The site on the target, a PiggyBac transposable element-derived protein domain-containing protein from Penicillium, posed a problem of mixed chemistry. Nonpolar and aromatic side chains lay among arginines, lysines and a glutamate, spread over strands, loops and helices. A binder had to cover the greasy patches without stripping water from charged groups and leaving them unpaired.

Target sequence: MEKKSTTDVFMSIPPEDALEIARGRKTNVYRSYPLPATVRRIWFYTTAPLQFIEYVVCISHNELESNTGAKQSTYGYNIHQVWMLKHPIYLHQAISRGILKAPPRKYCWATQSFLDSCPFYRQYPVRGPKEIVW

Starting antibody Fv: VH: EVQLVQSGAEVKKPGSSVKVSCKASGGTSDPVIYSWVRQAPGQGLEWMGGILPSYDITNYAQKFQGRVTITADESTSTAYMELSSLRSEDTAVYYCAREVLPVRLIDSWGQGTLVTVSS VL: NFMLTQPHSVSESPGKTVTISCTRSSGNIDYYFVYWYQQRPGSAPTTVIYRNNKRPSGVPDRFSGSIDSSSNSASLTISGLKTEDEADYYCQSDDIELDAEVFGGGTKLTVL

The two are predicted to dock like this:
Amino acid sequence: MEKKSTTDVFMSIPPEDALEIARGRKTNVYRSYPLPATVRRIWFYTTAPLQFIEYVVCISHNELESNTGAKQSTYGYNIHQVWMLKHPIYLHQAISRGILKAPPRKYCWATQSFLDSCPFYRQYPVRGPKEIVW
Amino acid sequence: EVQLVQSGAEVKKPGSSVKVSCKASGGTSDPVIYSWVRQAPGQGLEWMGGILPSYDITNYAQKFQGRVTITADESTSTAYMELSSLRSEDTAVYYCAREVLPVRLIDSWGQGTLVTVSS
Amino acid sequence: NFMLTQPHSVSESPGKTVTISCTRSSGNIDYYFVYWYQQRPGSAPTTVIYRNNKRPSGVPDRFSGSIDSSSNSASLTISGLKTEDEADYYCQSDDIELDAEVFGGGTKLTVL
Repeated sequence: MEKKSTTDVFMSIPPEDALEIARGRKTNVYRSYPLPATVRRIWFYTTAPLQFIEYVVCISHNELESNTGAKQSTYGYNIHQVWMLKHPIYLHQAISRGILKAPPRKYCWATQSFLDSCPFYRQYPVRGPKEIVW
Repeated sequence: EVQLVQSGAEVKKPGSSVKVSCKASGGTSDPVIYSWVRQAPGQGLEWMGGILPSYDITNYAQKFQGRVTITADESTSTAYMELSSLRSEDTAVYYCAREVLPVRLIDSWGQGTLVTVSS
Repeated sequence: NFMLTQPHSVSESPGKTVTISCTRSSGNIDYYFVYWYQQRPGSAPTTVIYRNNKRPSGVPDRFSGSIDSSSNSASLTISGLKTEDEADYYCQSDDIELDAEVFGGGTKLTVL
């Protein structure tokens, strides 16, 4: 039985949105469902055509709901630190290693064994403070 | 369009040091890595090291560990490479390159700096 | 750590297609980005392919990059070969364990 994190989740994101986050043009993520209050990091699975895990972000939970008039989102998460994996983890590799069962539909918990082998703070920092933000 | 302009050619004696500068024209809000790559006459490209200045991360090739020092000044967009204890086999053209994160593209190479080590 | 092996030289006629290989000695090439640089005689290198198969702005679409999992190699393909393509070509990939960049030995392309 693998131990699950209470702080780190995987979540799917389109490649264009992932890049906008990494460039600092998009500083919030909105979803129609809540993440558990203990979540501090989102590991993004970047969907087709890339199909890999490339970015992990440190978040805080916004109390604000965002309504842009075009699409309603009820739960917001501010991204205050972005890390880029030095070496992306492809979907096939993630499945074969038991990191993911499939592309995340909403979110899924990272295993502690994954986090021990691939700690976020050993990746490339690309946005936010240079110090580790837990 | 970004240009990297390097300091001029140098002639050095064995045992001395050289410090080559690399100034980027035009800034970016994205993090950048300055890499140093040398090329001996008639030879291929050889990575020496690099620096990510905004996060104070510096890496050196094992071959040069202890002889190379790479620094940067973000206020002037300038990277520096200093190679000490020079030998004749250090005669080469020294290039700097700028890699932009997160896209991981080297978008500019300096013109090269010839360092000649002779007695 | 690993090595990247390229043929020492290749030649081909104008208008034809040439492919330059880059074979990774260890580790699965599918899991690492490969980059390609062109260096014309007397000039600094320039990037022609990054992240396996992407072209920087200004690089003609006749330059393409690919990965072959079965041979653990990357390839640079230049179609519609022009005399101005005569240059040395280097592949490069990162060594994640050493936080280092590894270059291939280079391939001299002659356009006859």

HC and LC mark the binder's heavy and light chains, residues without a prefix belong to the target, and numbering is sequential along each chain. All structures, and all judgments of whether an edit strengthened, weakened or preserved binding, were computed rather than measured. Each mutant was built on and compared with the current lead, initially the starting Fv.

## Mutant 1: HC V103D

With HC V103D, the modelled complex seemed more tightly bound. The valine in CDR-H3 had only grazed R23, on a target helix, whereas the aspartate formed a salt bridge with it. Giving that positive charge a partner probably explained the gain, and this mutant became the current lead.

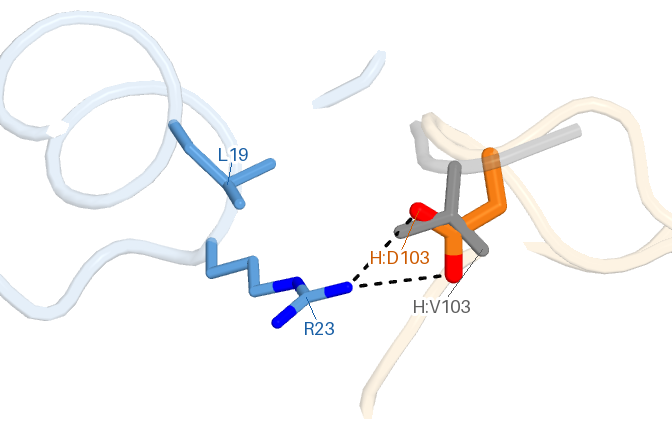
HC V103D beside target L19 and R23, with the old side chain gray, the new one orange and target residues blue. Throughout, dashed lines are the polar contacts of just the one model drawn; the discussion ignores those that don't recur across predictions.

## Mutant 2: LC Y31L

The predicted binding call for LC Y31L was no change. Tyrosine and leucine at this CDR-L1 position both rested against Q93, suggesting that the contact did not require a ring. A salt bridge also appeared between HC D56 and K130, but the edit was not kept.

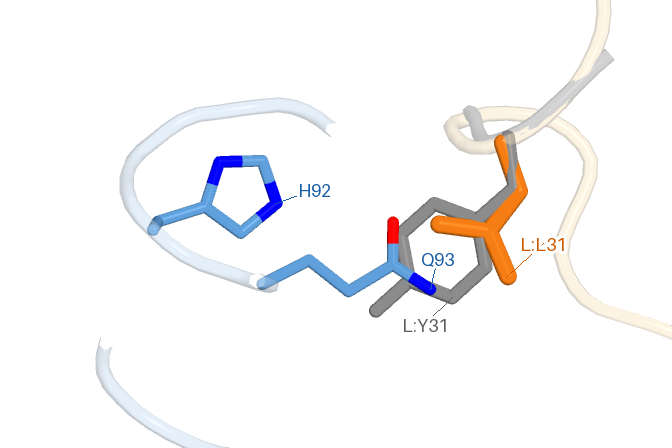
LC Y31L with target H92 and Q93.

## Mutant 3: LC I96Q

Computed binding after LC I96Q was on par with that of the current lead. In CDR-L3, isoleucine had lain against K86 and H87. Glutamine kept only H87, which LC D94 now also touched. The changes may have balanced out, and isoleucine stayed.

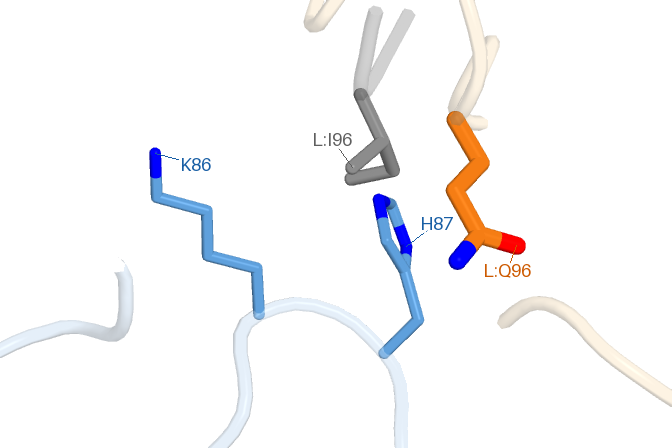
LC I96Q with target K86 and H87.

## Mutant 4: LC N28D

With LC N28D introduced, predicted affinity held steady. Neither residue at this CDR-L1 position made lasting contact with the target, so the added charge presumably had nothing to pair with. The current lead stood.

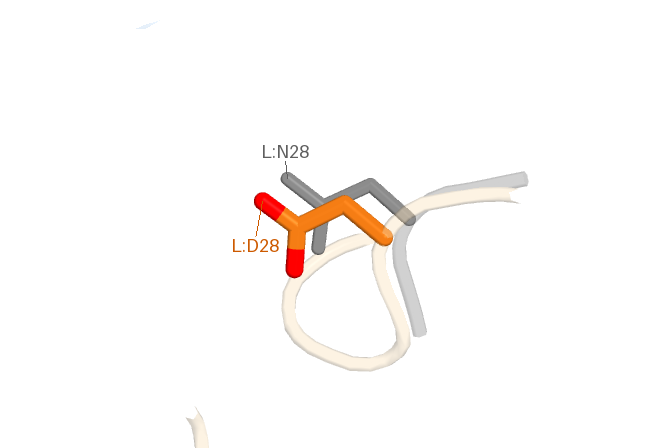
LC N28D, with no target residue near enough to draw.

## Mutant 5: HC R104L

When HC R104L was modelled, the stability of the complex was essentially unaffected. Leucine covered M84 and Y124 as the CDR-H3 arginine had, suggesting that arginine was serving mainly as packing surface at this stage. Elsewhere, HC D56 paired with K130 and HC P102 reached M84, while HC L101 left V126. Arginine was retained.

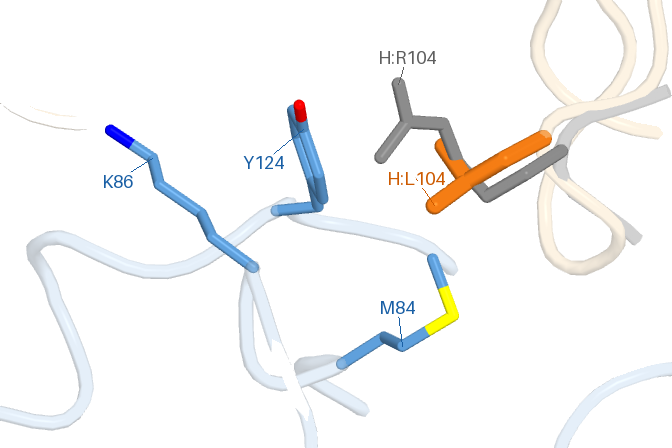
HC R104L with target M84, K86 and Y124.

## Mutant 6: LC D30G

LC D30G seemed, by the prediction, to help binding. Aspartate and glycine in CDR-L1 each only brushed Y90, so the contacts did not explain the result. Glycine may have allowed a more comfortable loop shape or removed a poorly placed charge. The edit joined HC V103D in the current lead.

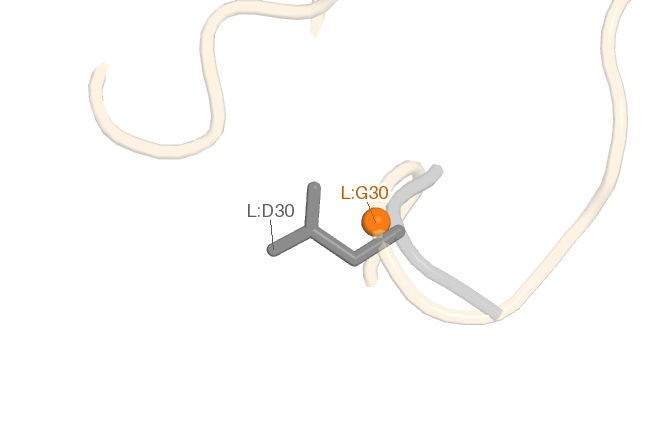
LC D30G, with no target residue within drawing range.

## Mutant 7: HC P102L

With HC P102L, the computed complex seemed more tightly bound. Proline in CDR-H3 had sat against A22 and target Y55, and leucine kept both while extending to V126. HC I33 also met Y124, and HC R104 gained a salt bridge to E54 and a hydrogen bond to the L85 backbone.

Against this, the salt bridges from HC D30 to R127 and from HC D103 to R23 were lost, as was LC Y32's packing against H87. Fuller coverage of the nonpolar patch, or release of proline's backbone constraint, may have outweighed those losses. The edit was carried forward.

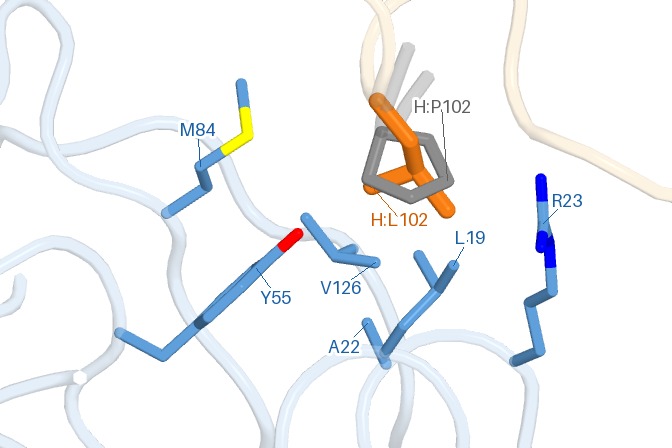
HC P102L among target L19, A22, R23, Y55, M84 and V126.

## Mutant 8: HC S54D

The computed call for HC S54D was no change in binding. Serine in CDR-H2 had been marginally in touch with K130, but aspartate made no persistent contact despite its complementary charge. HC L101 gained contact with V126, and the LC G30 backbone lost a hydrogen bond to Q93. Serine stayed.

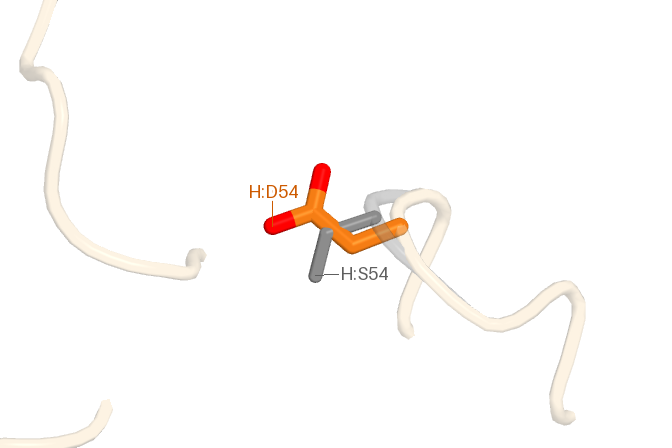
HC S54D, with no target residue close enough to show.

## Mutant 9: LC Y32F

Predicted binding after LC Y32F roughly matched that of the current lead. Both rings merely skimmed H87 from CDR-L1, so the hydroxyl appeared to contribute little. The neighbouring LC F33 lost its backbone hydrogen bond to H87 at no evident cost. The edit was set aside.

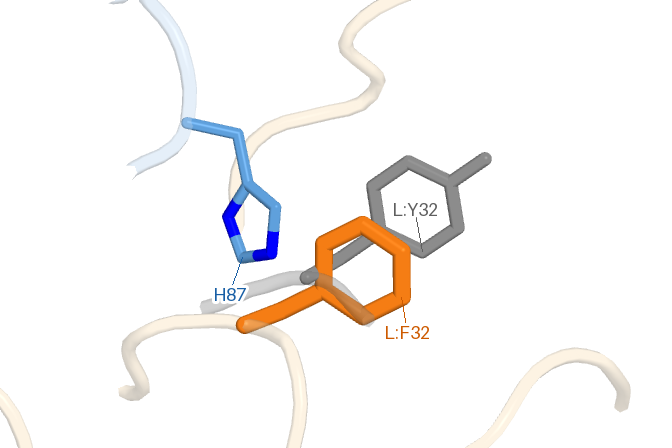
LC Y32F with target H87.

## Mutant 10: HC Y55V

With HC Y55V introduced, predicted affinity fell sharply. The CDR-H2 tyrosine had lain along P125, V126, R127 and K130 and hydrogen-bonded to the backbone of R127 and G128. Valine, short and without a hydroxyl, touched only P125 and K130.

HC L52 and HC I57 also came off P125, and HC I33 off Y124. New contacts from HC L52 to Y124, HC D103 to R23 and LC Y31 to H92 did not compensate. Tyrosine probably anchored this strand and loop by supplying a broad face and a polar tip together, and it was retained.

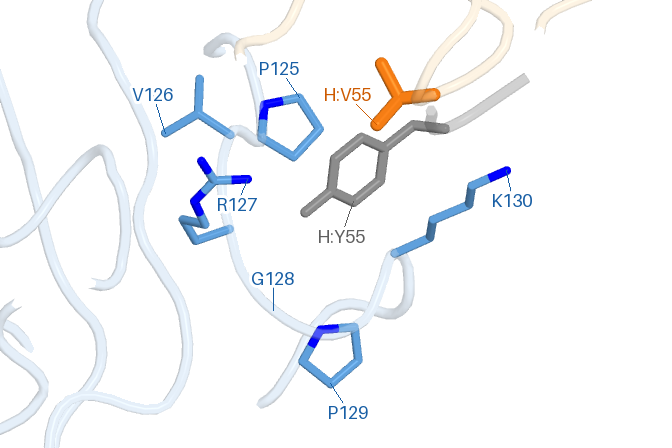
HC Y55V along target P125, V126, R127, G128, P129 and K130.

## Mutant 11: LC F33Y

When LC F33Y was modelled, the complex was about as stable as before. The CDR-L1 ring stayed against H87 and P88, gaining a hydrogen bond to Y90 while the backbone bond to H87 disappeared. This looked like an even trade, and phenylalanine stayed.

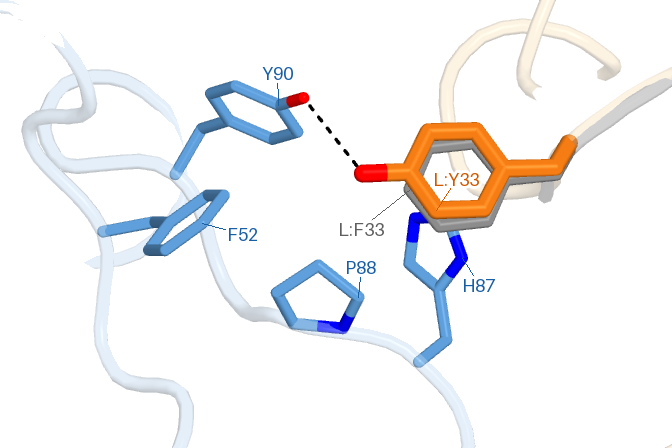
LC F33Y with target F52, H87, P88 and Y90.

## Mutant 12: HC L102V

HC L102V seemed not to matter for predicted binding. Valine held A22 and V126 and exchanged target Y55 for R23. HC S29 and HC D30 engaged R127 and HC D103 paired with R23, while HC I33, HC R104 and LC G30 lost their respective contacts with Y124, P88 and Q93. Either branched side chain apparently suited the patch, and leucine remained.

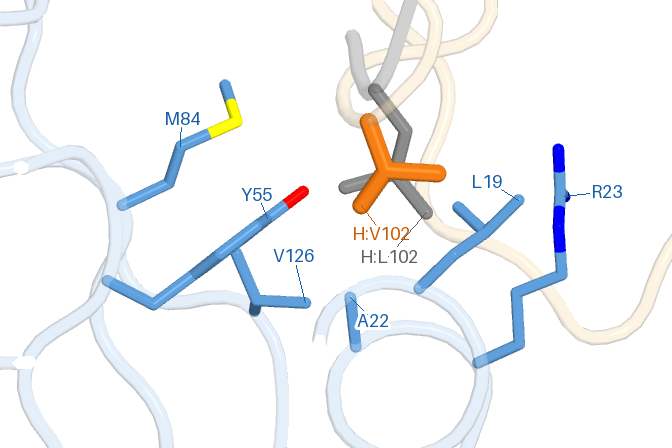
HC L102V among target L19, A22, R23, Y55, M84 and V126.

## Mutant 13: LC G30L

With LC G30L, the modelled complex seemed just as tightly bound. Glycine's backbone hydrogen bond to Q93 gave way to a glancing contact, and LC F33 lost its backbone bond to H87. Since leucine was tolerated, the earlier gain here more likely came from removing aspartate than from glycine's flexibility. Glycine was kept.

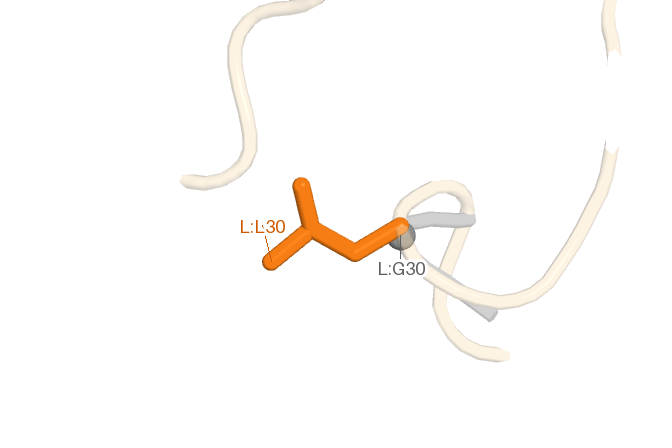
LC G30L, with no target residue near enough to appear.

## Mutant 14: LC F33N

The predicted binding call for LC F33N was a loss. Phenylalanine had covered H87 and P88, with a backbone hydrogen bond to H87, whereas asparagine scarcely reached P88 and Y90. HC R104 lost E54 and P88, although LC R51 picked up E54 and LC I96 met H87. Tyrosine had given up the same backbone bond without penalty, so the missing ring was the likelier cause. The edit was dropped.

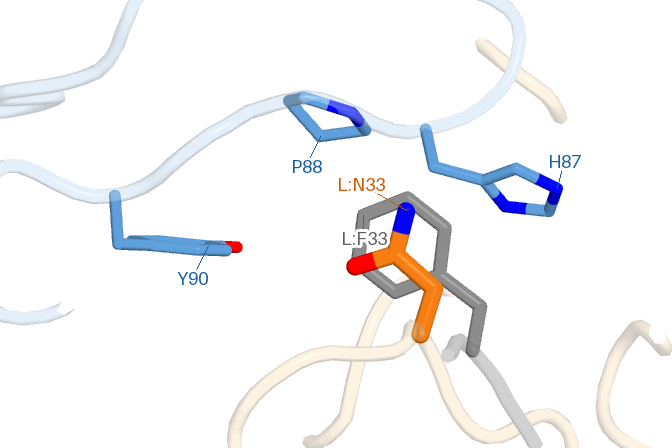
LC F33N with target H87, P88 and Y90.

## Mutant 15: HC I33M

Binding after HC I33M was computed to be level with that of the current lead. Methionine leaned on Y124 from CDR-H1 just as isoleucine had, suggesting that either nonpolar side chain sufficed. Isoleucine stayed.

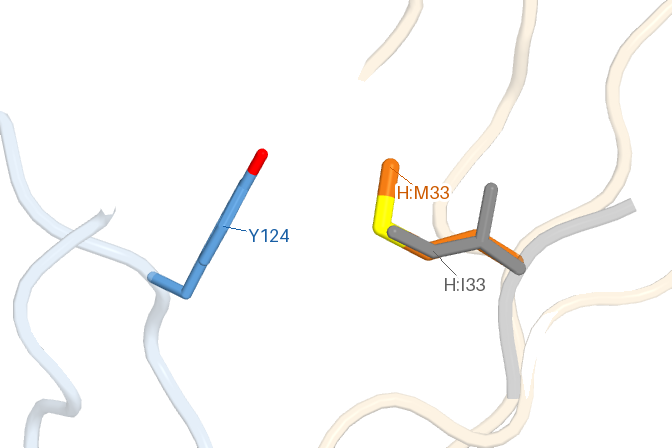
HC I33M with target Y124.

## Mutant 16: LC Y32Q

With LC Y32Q introduced, expected affinity held steady. Glutamine made fuller contact with H87 than tyrosine had, LC D94 and LC I96 also met H87, and HC D103 paired with R23. However, LC Y31 and LC F33 lost their backbone hydrogen bonds to H87, and LC F33 no longer lay against it. Contact seemed to have been merely redistributed, and the edit was not kept.

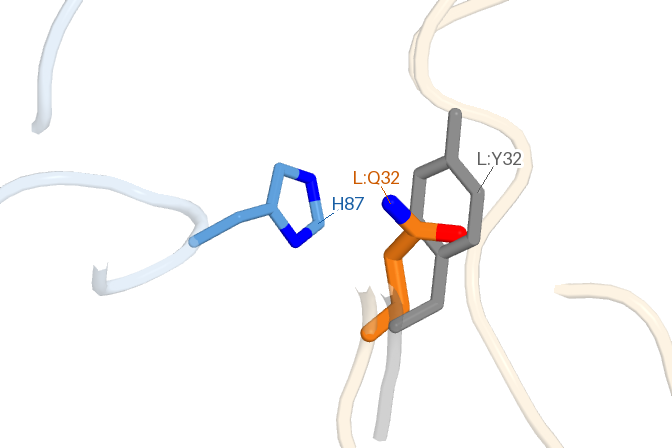
LC Y32Q with target H87.

## The final lead

The best design carried HC V103D, HC P102L and LC D30G. It was predicted to bind far better than the start, and its interface was modelled with confidence.

Final sequence: VH: EVQLVQSGAEVKKPGSSVKVSCKASGGTSDPVIYSWVRQAPGQGLEWMGGILPSYDITNYAQKFQGRVTITADESTSTAYMELSSLRSEDTAVYYCAREVLLDRLIDSWGQGTLVTVSS VL: NFMLTQPHSVSESPGKTVTISCTRSSGNIGYYFVYWYQQRPGSAPTTVIYRNNKRPSGVPDRFSGSIDSSSNSASLTISGLKTEDEADYYCQSDDIELDAEVFGGGTKLTVL

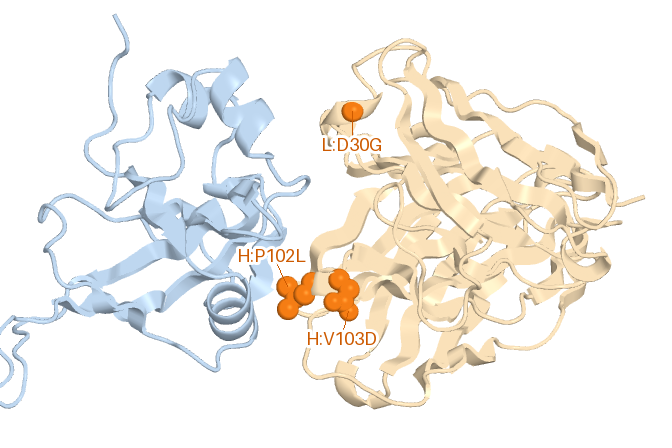
The whole final complex, with the target pale blue, the binder pale orange and side chains that differ from the start as orange spheres.

## What the target wanted

The predictions favored an aromatic anchor on each chain: tyrosine at HC 55, lying along P125 to K130 and bonding to the backbone, and phenylalanine or tyrosine at LC 33, against H87 and P88. They also favored leucine or valine at HC 102, against A22 and V126. Isoleucine or methionine at HC 33 served equally against Y124.

Aspartate was preferred to valine at HC 103, near R23, although in the final model HC D30 held that arginine instead. HC R104 paired with E54 and LC D99 with K86, but no mutant established that either pair was required. LC 31, 32 and 96 tolerated the replacements tried, and acids added without a partner, at LC 28 and HC 54, brought nothing. The choices to avoid, by these predictions, were small side chains in place of either anchor ring, proline at HC 102 and aspartate at LC 30.